# A nanobody against the enamine deaminase RidA

A tyrosine on one of the target's helices is the landmark of this site, offering a broad ring, a hydroxyl and nearby backbone groups to a partner. The target is the enamine deaminase RidA from Alphaproteobacteria, and the binder is a 124-residue nanobody. Every structure here is modelled, and every verdict on binding is a prediction drawn from that model, not a measurement.

Target sequence: MAKITRTNPEGISKPFSNYSHVVTAEGAQKLVFCAGQVGADVDGKVLPPDDFDAQAKMVMANLTKALAAGGAKIADVTKITIYICNPHDVPKARGLLQTYFAGAAPASTLCILRGLANPNFLLEIEAIAAV

Starting nanobody: QVQLVESGGGLVQAGDSLRVSCAGSGFTSKFDSVGWFRQAPGKEREFVASIFEDGIINYADSVRGRFTISRDNAESMMYLQMNSLKPEDTAVYYCAAWDFSDVDDFGNLGGAYWGQGTQVTVSS

Predicted complex (target, then binder):
Amino acid sequence: MAKITRTNPEGISKPFSNYSHVVTAEGAQKLVFCAGQVGADVDGKVLPPDDFDAQAKMVMANLTKALAAGGAKIADVTKITIYICNPHDVPKARGLLQTYFAGAAPASTLCILRGLANPNFLLEIEAIAAV
Amino acid sequence: QVQLVESGGGLVQAGDSLRVSCAGSGFTSKFDSVGWFRQAPGKEREFVASIFEDGIINYADSVRGRFTISRDNAESMMYLQMNSLKPEDTAVYYCAAWDFSDVDDFGNLGGAYWGQGTQVTVSS
């Protein structure tokens, strides 16, 4: 089982939300790389393009399943990248970090993009875990 | 309108176990997440554990492996089983319920419903 250390070094501004500047994993037996997860159900049906909350919940459910396929849990995530398309959704993206990753702040990148592979996707989340 | 009530706090010795409970009308199935926070004297309130409607569970690193969160939606109850208690676990434990979208711009659970807290004291 990996020893996870989360640090915010002196000389870098404090994180702007619930993330760590640096996450180290020592003695990991396995790295789990999750492809970006999107707001689509098991049949590939995209949730409504005006419902960020529904898509975000689906993304987190899909990410949890992807992690589990590699034998990892959300708490094992060392790095997360969150892609959104609308700057108005930044507070909700921070809400995902504050809630789903509460107690285990990963290293994080949040980017606002012009679009994702399907224009109806409102967000996409990829993750790296260490176990 | 949701009122959350904690119970089960008390004075215990290091190494003991204690279970705290949270009751509220329908709250365990009404929100994205329900969970526990704690506040030690002179410190800010900190996250302890949460359980989402879809079964996702989070723990703070300081309690992982020692504490177990669970819920009973039929009885609208949430529990925190605290094993191997340490003096550092001494705090007022708060039950909370929230949606991820109710977090304010600074990451605070401003829209959350909170209980009144229950004191847990762990003597050495």

Residues are numbered sequentially along each chain, not by an antibody scheme. The nanobody's CDR2 starts out against the target's Thr99 and Tyr100, while CDR3 lies over the target's helical stretch from Pro91 to Thr99. In CDR1, the binder's Asp32 forms a salt bridge with target Lys57. Each round mutates the baseline, meaning the best design so far.

## Round 1: I56L

I56L is predicted to bind about as well as the starting design, which remains the baseline. The CDR2 isoleucine rests against target Thr64, Ile74 and Tyr100, and leucine keeps all but Thr64. This patch seems to tolerate either hydrophobic shape.

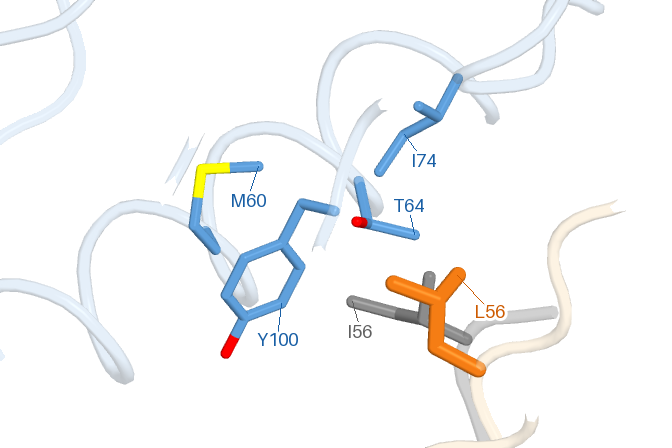
I56L beside target Met60, Thr64, Ile74 and Tyr100, with the old side chain gray, the new one orange and the target blue. Here and below, any dashes link polar atoms that lie close in one sampled model; the text follows the consensus of the predictions, so the two can differ.

## Round 2: F100V

With F100V, the nanobody is far less likely to bind, by the model, and the mutation is dropped. The binder's Phe100, in CDR3, nestles among target Asp53, Ala56, Lys57, Lys92, Gly95, Leu96 and Thr99. With valine, no reliable complex emerges, probably because so short a side chain cannot fill that pocket.

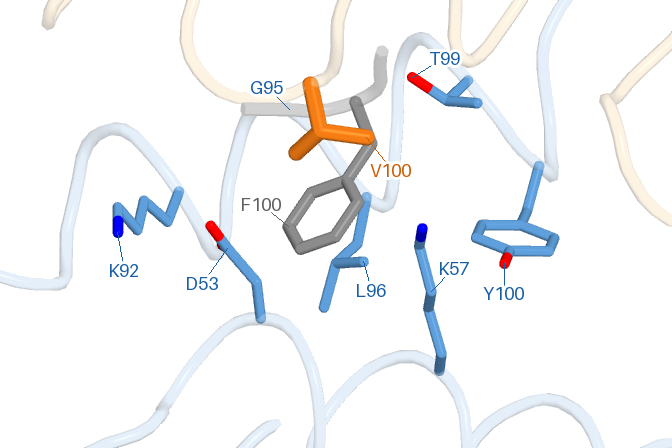
F100V among target Asp53, Lys57, Lys92, Gly95, Leu96 and Thr99.

## Round 3: I56N/N58L/F100R/G107S

This variant is predicted to bind far worse and is set aside. Its placement is too uncertain to read contacts from. Position 56 turns polar, leucine cannot reproduce the side-chain hydrogen bonds of Asn58 to the backbone of target Thr99 and Tyr100, and arginine brings charge to the phenylalanine's pocket. Gly107 only grazed target Gln98. No single mutation can be blamed.

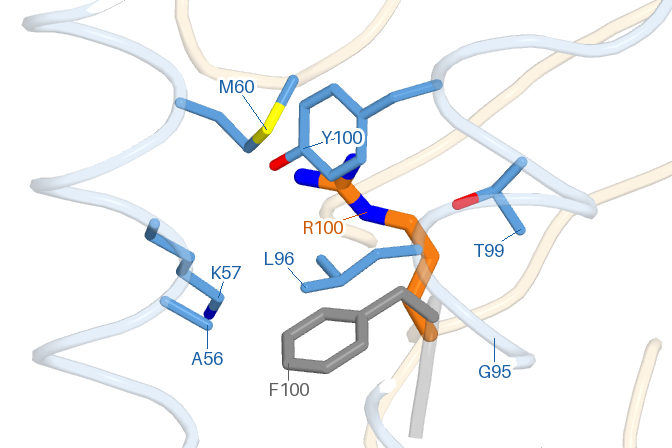
F100R, overlaid on the baseline pose, near target Ala56, Met60, Leu96 and Tyr100.

## Round 4: F52N/Y59F/F100E/D105E

Predicted binding is far worse here too, so the baseline stands. The model finds no convincing pose. The binder's Tyr59 and Asp105 were marginal contacts and change conservatively. Likelier causes are the loss of its Phe52, which lay on target Thr99 and Tyr100, and a glutamate at position 100, close to the target's acidic Asp53.

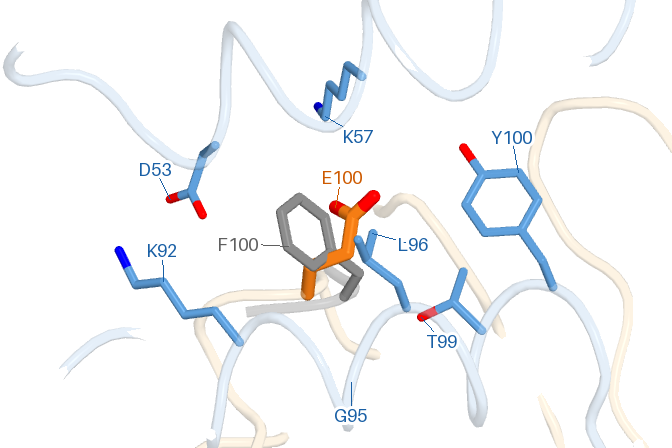
F100E among target Asp53, Lys57, Lys92 and Leu96.

## Round 5: F100N/V103N

By the model, this pair is far less likely to bind, and it is discarded. The binder's Val103 had leaned on target Gly95 and Gln98, and the variant has no dependable pose. Both mutations trade nonpolar surface for an amide, which is costly to bury without hydrogen-bond partners.

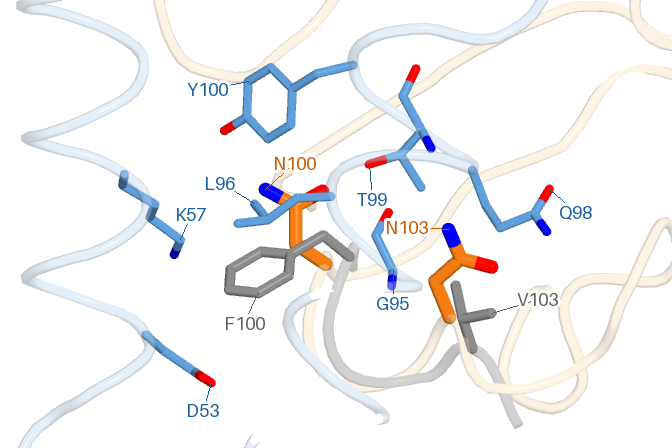
F100N/V103N, overlaid on the baseline pose, near target Gly95, Leu96, Gln98 and Thr99.

## Round 6: F52I

F52I is predicted to bind better and becomes the baseline. Isoleucine touches target Thr99 and Tyr100, just as phenylalanine did. The gains lie elsewhere: the binder's Asp32 and Glu53 now press against target Lys57, and its Trp98 hydrogen-bonds to target Thr99. A smaller side chain may let the neighbouring loops settle closer.

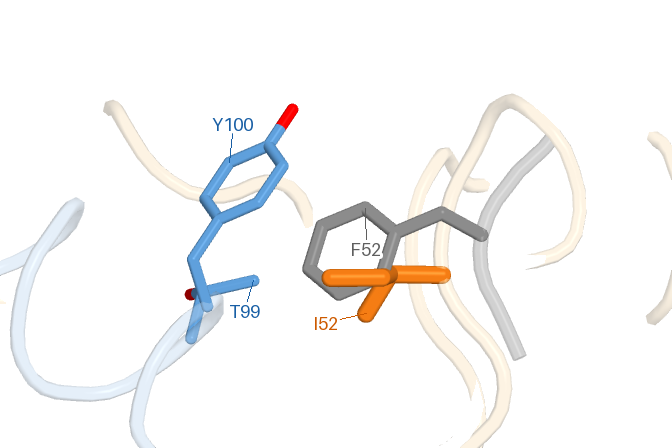
F52I against target Thr99 and Tyr100.

## Round 7: F100L

The model rates F100L far less likely to bind, so phenylalanine stays. Leucine reaches only target Gly95 and Leu96. The binder's Val103 gains contact with Gly95, but its Ser101 loses target Asp53 and Lys92, and its Ile56 loses target Ile74. Together with F100V, this suggests that the pocket needs size and shape as well as hydrophobicity.

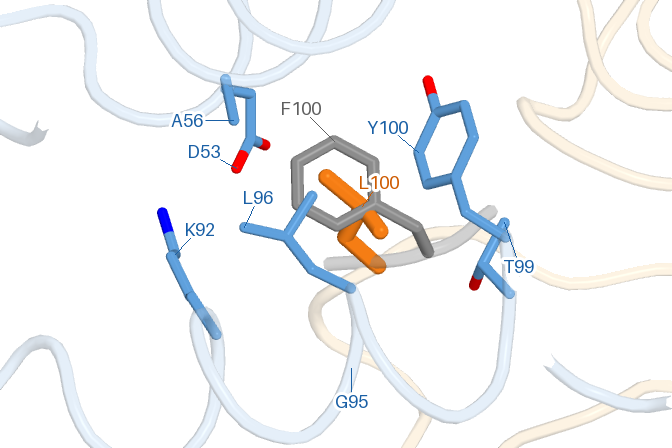
F100L among target Asp53, Ala56, Gly95, Leu96 and Thr99.

## Round 8: S50D/F100Y/S101F/D104T

This combination is predicted to bind far worse and is not kept. No trustworthy pose is found. Tyrosine preserves the ring at position 100 but adds a hydroxyl, while S101F removes the hydroxyl that bonded to target Asp53. The binder's Ser50 had skimmed target Thr99 and Ala102, and its Asp104 lay on target Pro91. The effects cannot be separated.

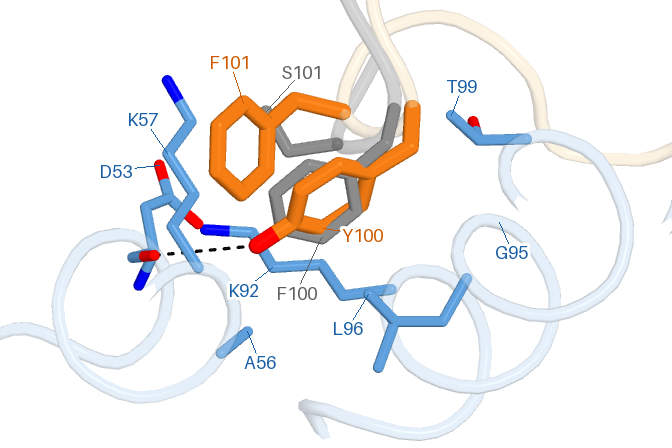
F100Y/S101F near target Asp53, Lys57, Lys92 and Leu96.

## Round 9: I52S/F100Y/S101W/D104F

Again the variant is far less likely to bind, by the model, and the baseline holds. It has no well-defined pose. Serine offers less surface to target Thr99 and Tyr100, and bulky rings at binder positions 101 and 104 may crowd the helix. Since F100Y again accompanies a large residue at 101, its own effect remains unknown.

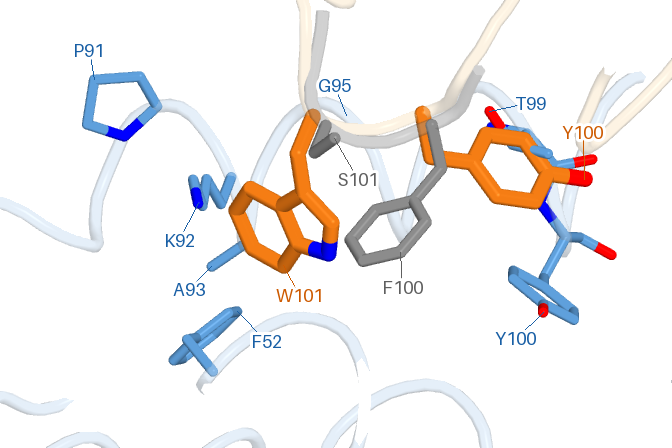
F100Y/S101W, overlaid on the baseline pose, near target Phe52, Pro91, Lys92 and Gly95.

## Round 10: N58Y/D104I

N58Y/D104I is predicted to bind far worse and is rejected. The binder's Tyr58 keeps a hydrogen bond to the backbone of target Tyr100 and adds packing against that residue and Ile74. However, its Ile56 loses Ile74, its Asp32 and Glu53 lose interactions with target Lys57, and its Ile104 fails to hold target Pro91. The new ring may displace its neighbours, though either mutation could be responsible.

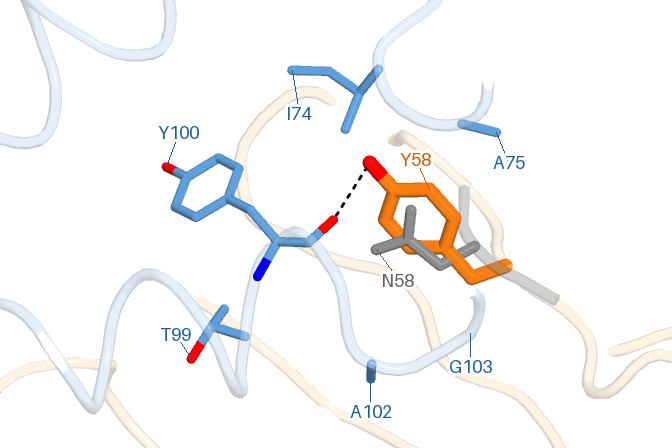
N58Y near target Ile74, Thr99, Tyr100 and Ala102.

## Round 11: S101E/F106G

The prediction for this pair is worse binding, and neither mutation is carried forward. Glutamate replaces a hydrogen bond to target Asp53 with a nearby like charge, which should repel. Glycine gives up most of the binder's Phe106 contact with target Phe16. Extra packing by the binder's Val103 apparently does not compensate.

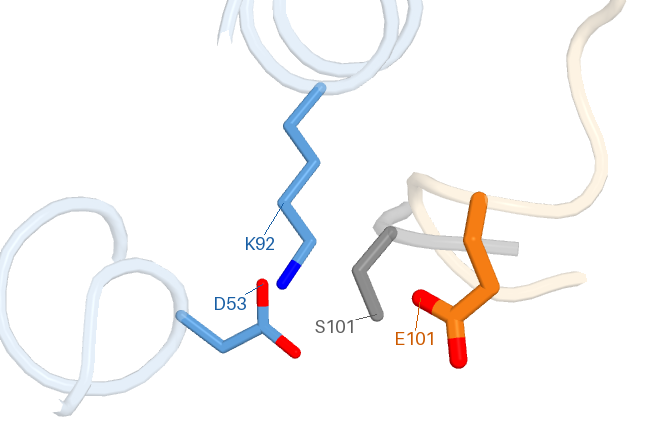
S101E beside target Asp53 and Lys92.

## Round 12: D104V/L109W

D104V/L109W is more likely to bind, by the model, and takes over as the baseline. These CDR3 positions keep their target partners, with valine on Pro91 and tryptophan on Gln98. The backbones of binder Val103 and Gly107 gain hydrogen bonds to Gln98, and binder Phe106 meets target Asn18, although Ile56 slips off target Ile74. The loop seems better seated. Valine suits proline's nonpolar ring, but isoleucine made no steady contact there in round 10, so hydrophobicity alone is an incomplete explanation.

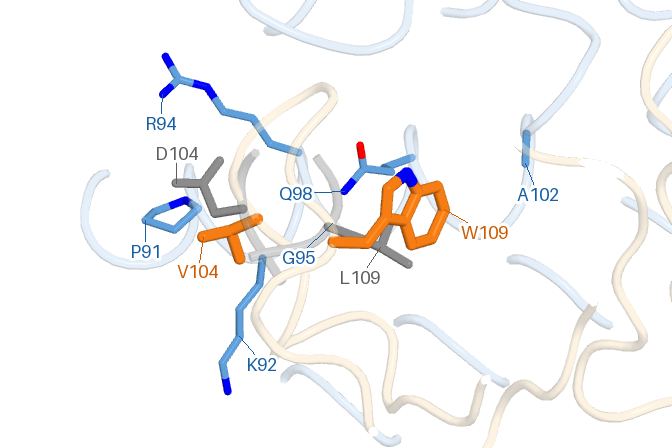
D104V/L109W near target Pro91, Arg94, Gly95 and Gln98.

## Round 13: I52T/E53D/D54I/D99N

This set is predicted to bind better and is adopted as the baseline. In CDR2, Thr52 keeps contact with target Tyr100 but not Thr99. The binder's Asp53 hydrogen-bonds to Tyr100, where the longer glutamate had paired with target Lys57. Its Ile54 covers target Met60, Ala61 and Tyr100, a largely nonpolar patch that aspartate hardly reached, and its Ile56 regains target Ile74. Binder position 99 makes no lasting contact before or after. Closer engagement of the tyrosine plausibly explains the gain, with the credit unassigned among the mutations.

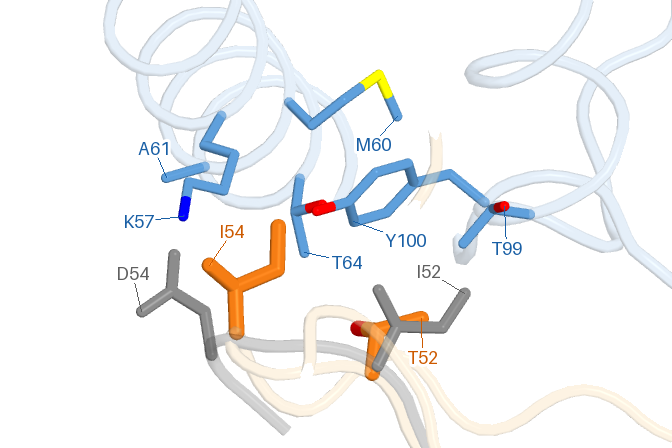
I52T/D54I near target Met60, Ala61, Thr99 and Tyr100.

## Round 14: N58E/Y59L

By the model, N58E/Y59L is less likely to bind, leaving the baseline unchanged. The binder's Asn58 bonded to the backbone of target Tyr100 and touched Ala102. Glutamate shifts to target Phe101 and Gly103, bonding to the latter's backbone, while binder position 59 remains peripheral. Losing the link to the tyrosine may be the cost.

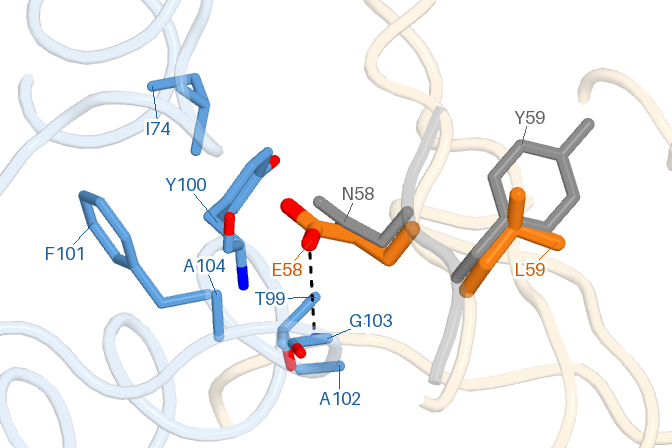
N58E/Y59L near target Tyr100, Phe101, Ala102 and Gly103.

## Round 15: T52F/V104D

Restoring these starting residues is predicted to make binding worse, and they are not retained. The binder's Phe52 regains target Thr99, but its Asp53 and Ile54 lose target Tyr100, perhaps crowded out by the ring. Its Asp104 leaves target Pro91. A salt bridge forms between binder Asp105 and target Arg94, while the one from binder Asp32 to target Lys57 disappears.

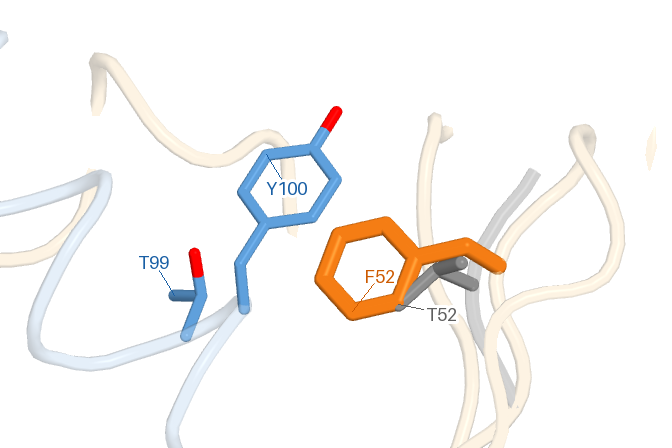
T52F against target Thr99 and Tyr100.

## The resulting design

The best design comes from round 13. It carries F52T/E53D/D54I/D99N/D104V/L109W relative to the start and is predicted to bind far better, with a confidently modelled interface.

Final nanobody: QVQLVESGGGLVQAGDSLRVSCAGSGFTSKFDSVGWFRQAPGKEREFVASITDIGIINYADSVRGRFTISRDNAESMMYLQMNSLKPEDTAVYYCAAWNFSDVVDFGNWGGAYWGQGTQVTVSS

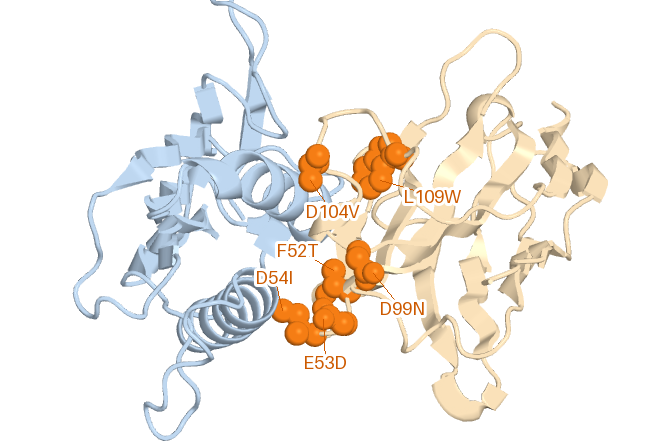
The final complex, with the target pale blue, the binder pale orange and side chains that differ from the start as orange spheres.

## What this target wants

Above all, the predictions favor phenylalanine at binder position 100, in the pocket by target Ala56, Gly95 and Leu96. Next to it, they favor a small hydrogen-bond donor, Ser101, facing target Asp53.

Around target Tyr100, they favor a compact residue at binder position 52, aspartate at 53, hydrophobic side chains at 54 and 56, and asparagine at 58 to reach the backbone. In CDR3, the preferred design sets valine on target Pro91 and tryptophan on target Gln98, which also bonds to the loop's backbone. It keeps the salt bridge from binder Asp32 to target Lys57.

The predictions argue against smaller aliphatic side chains at binder position 100 and against a ring at 52. With less certainty, because these came in combination, they also disfavor polar or charged residues at 100, bulk or negative charge at 101, and replacing Asn58.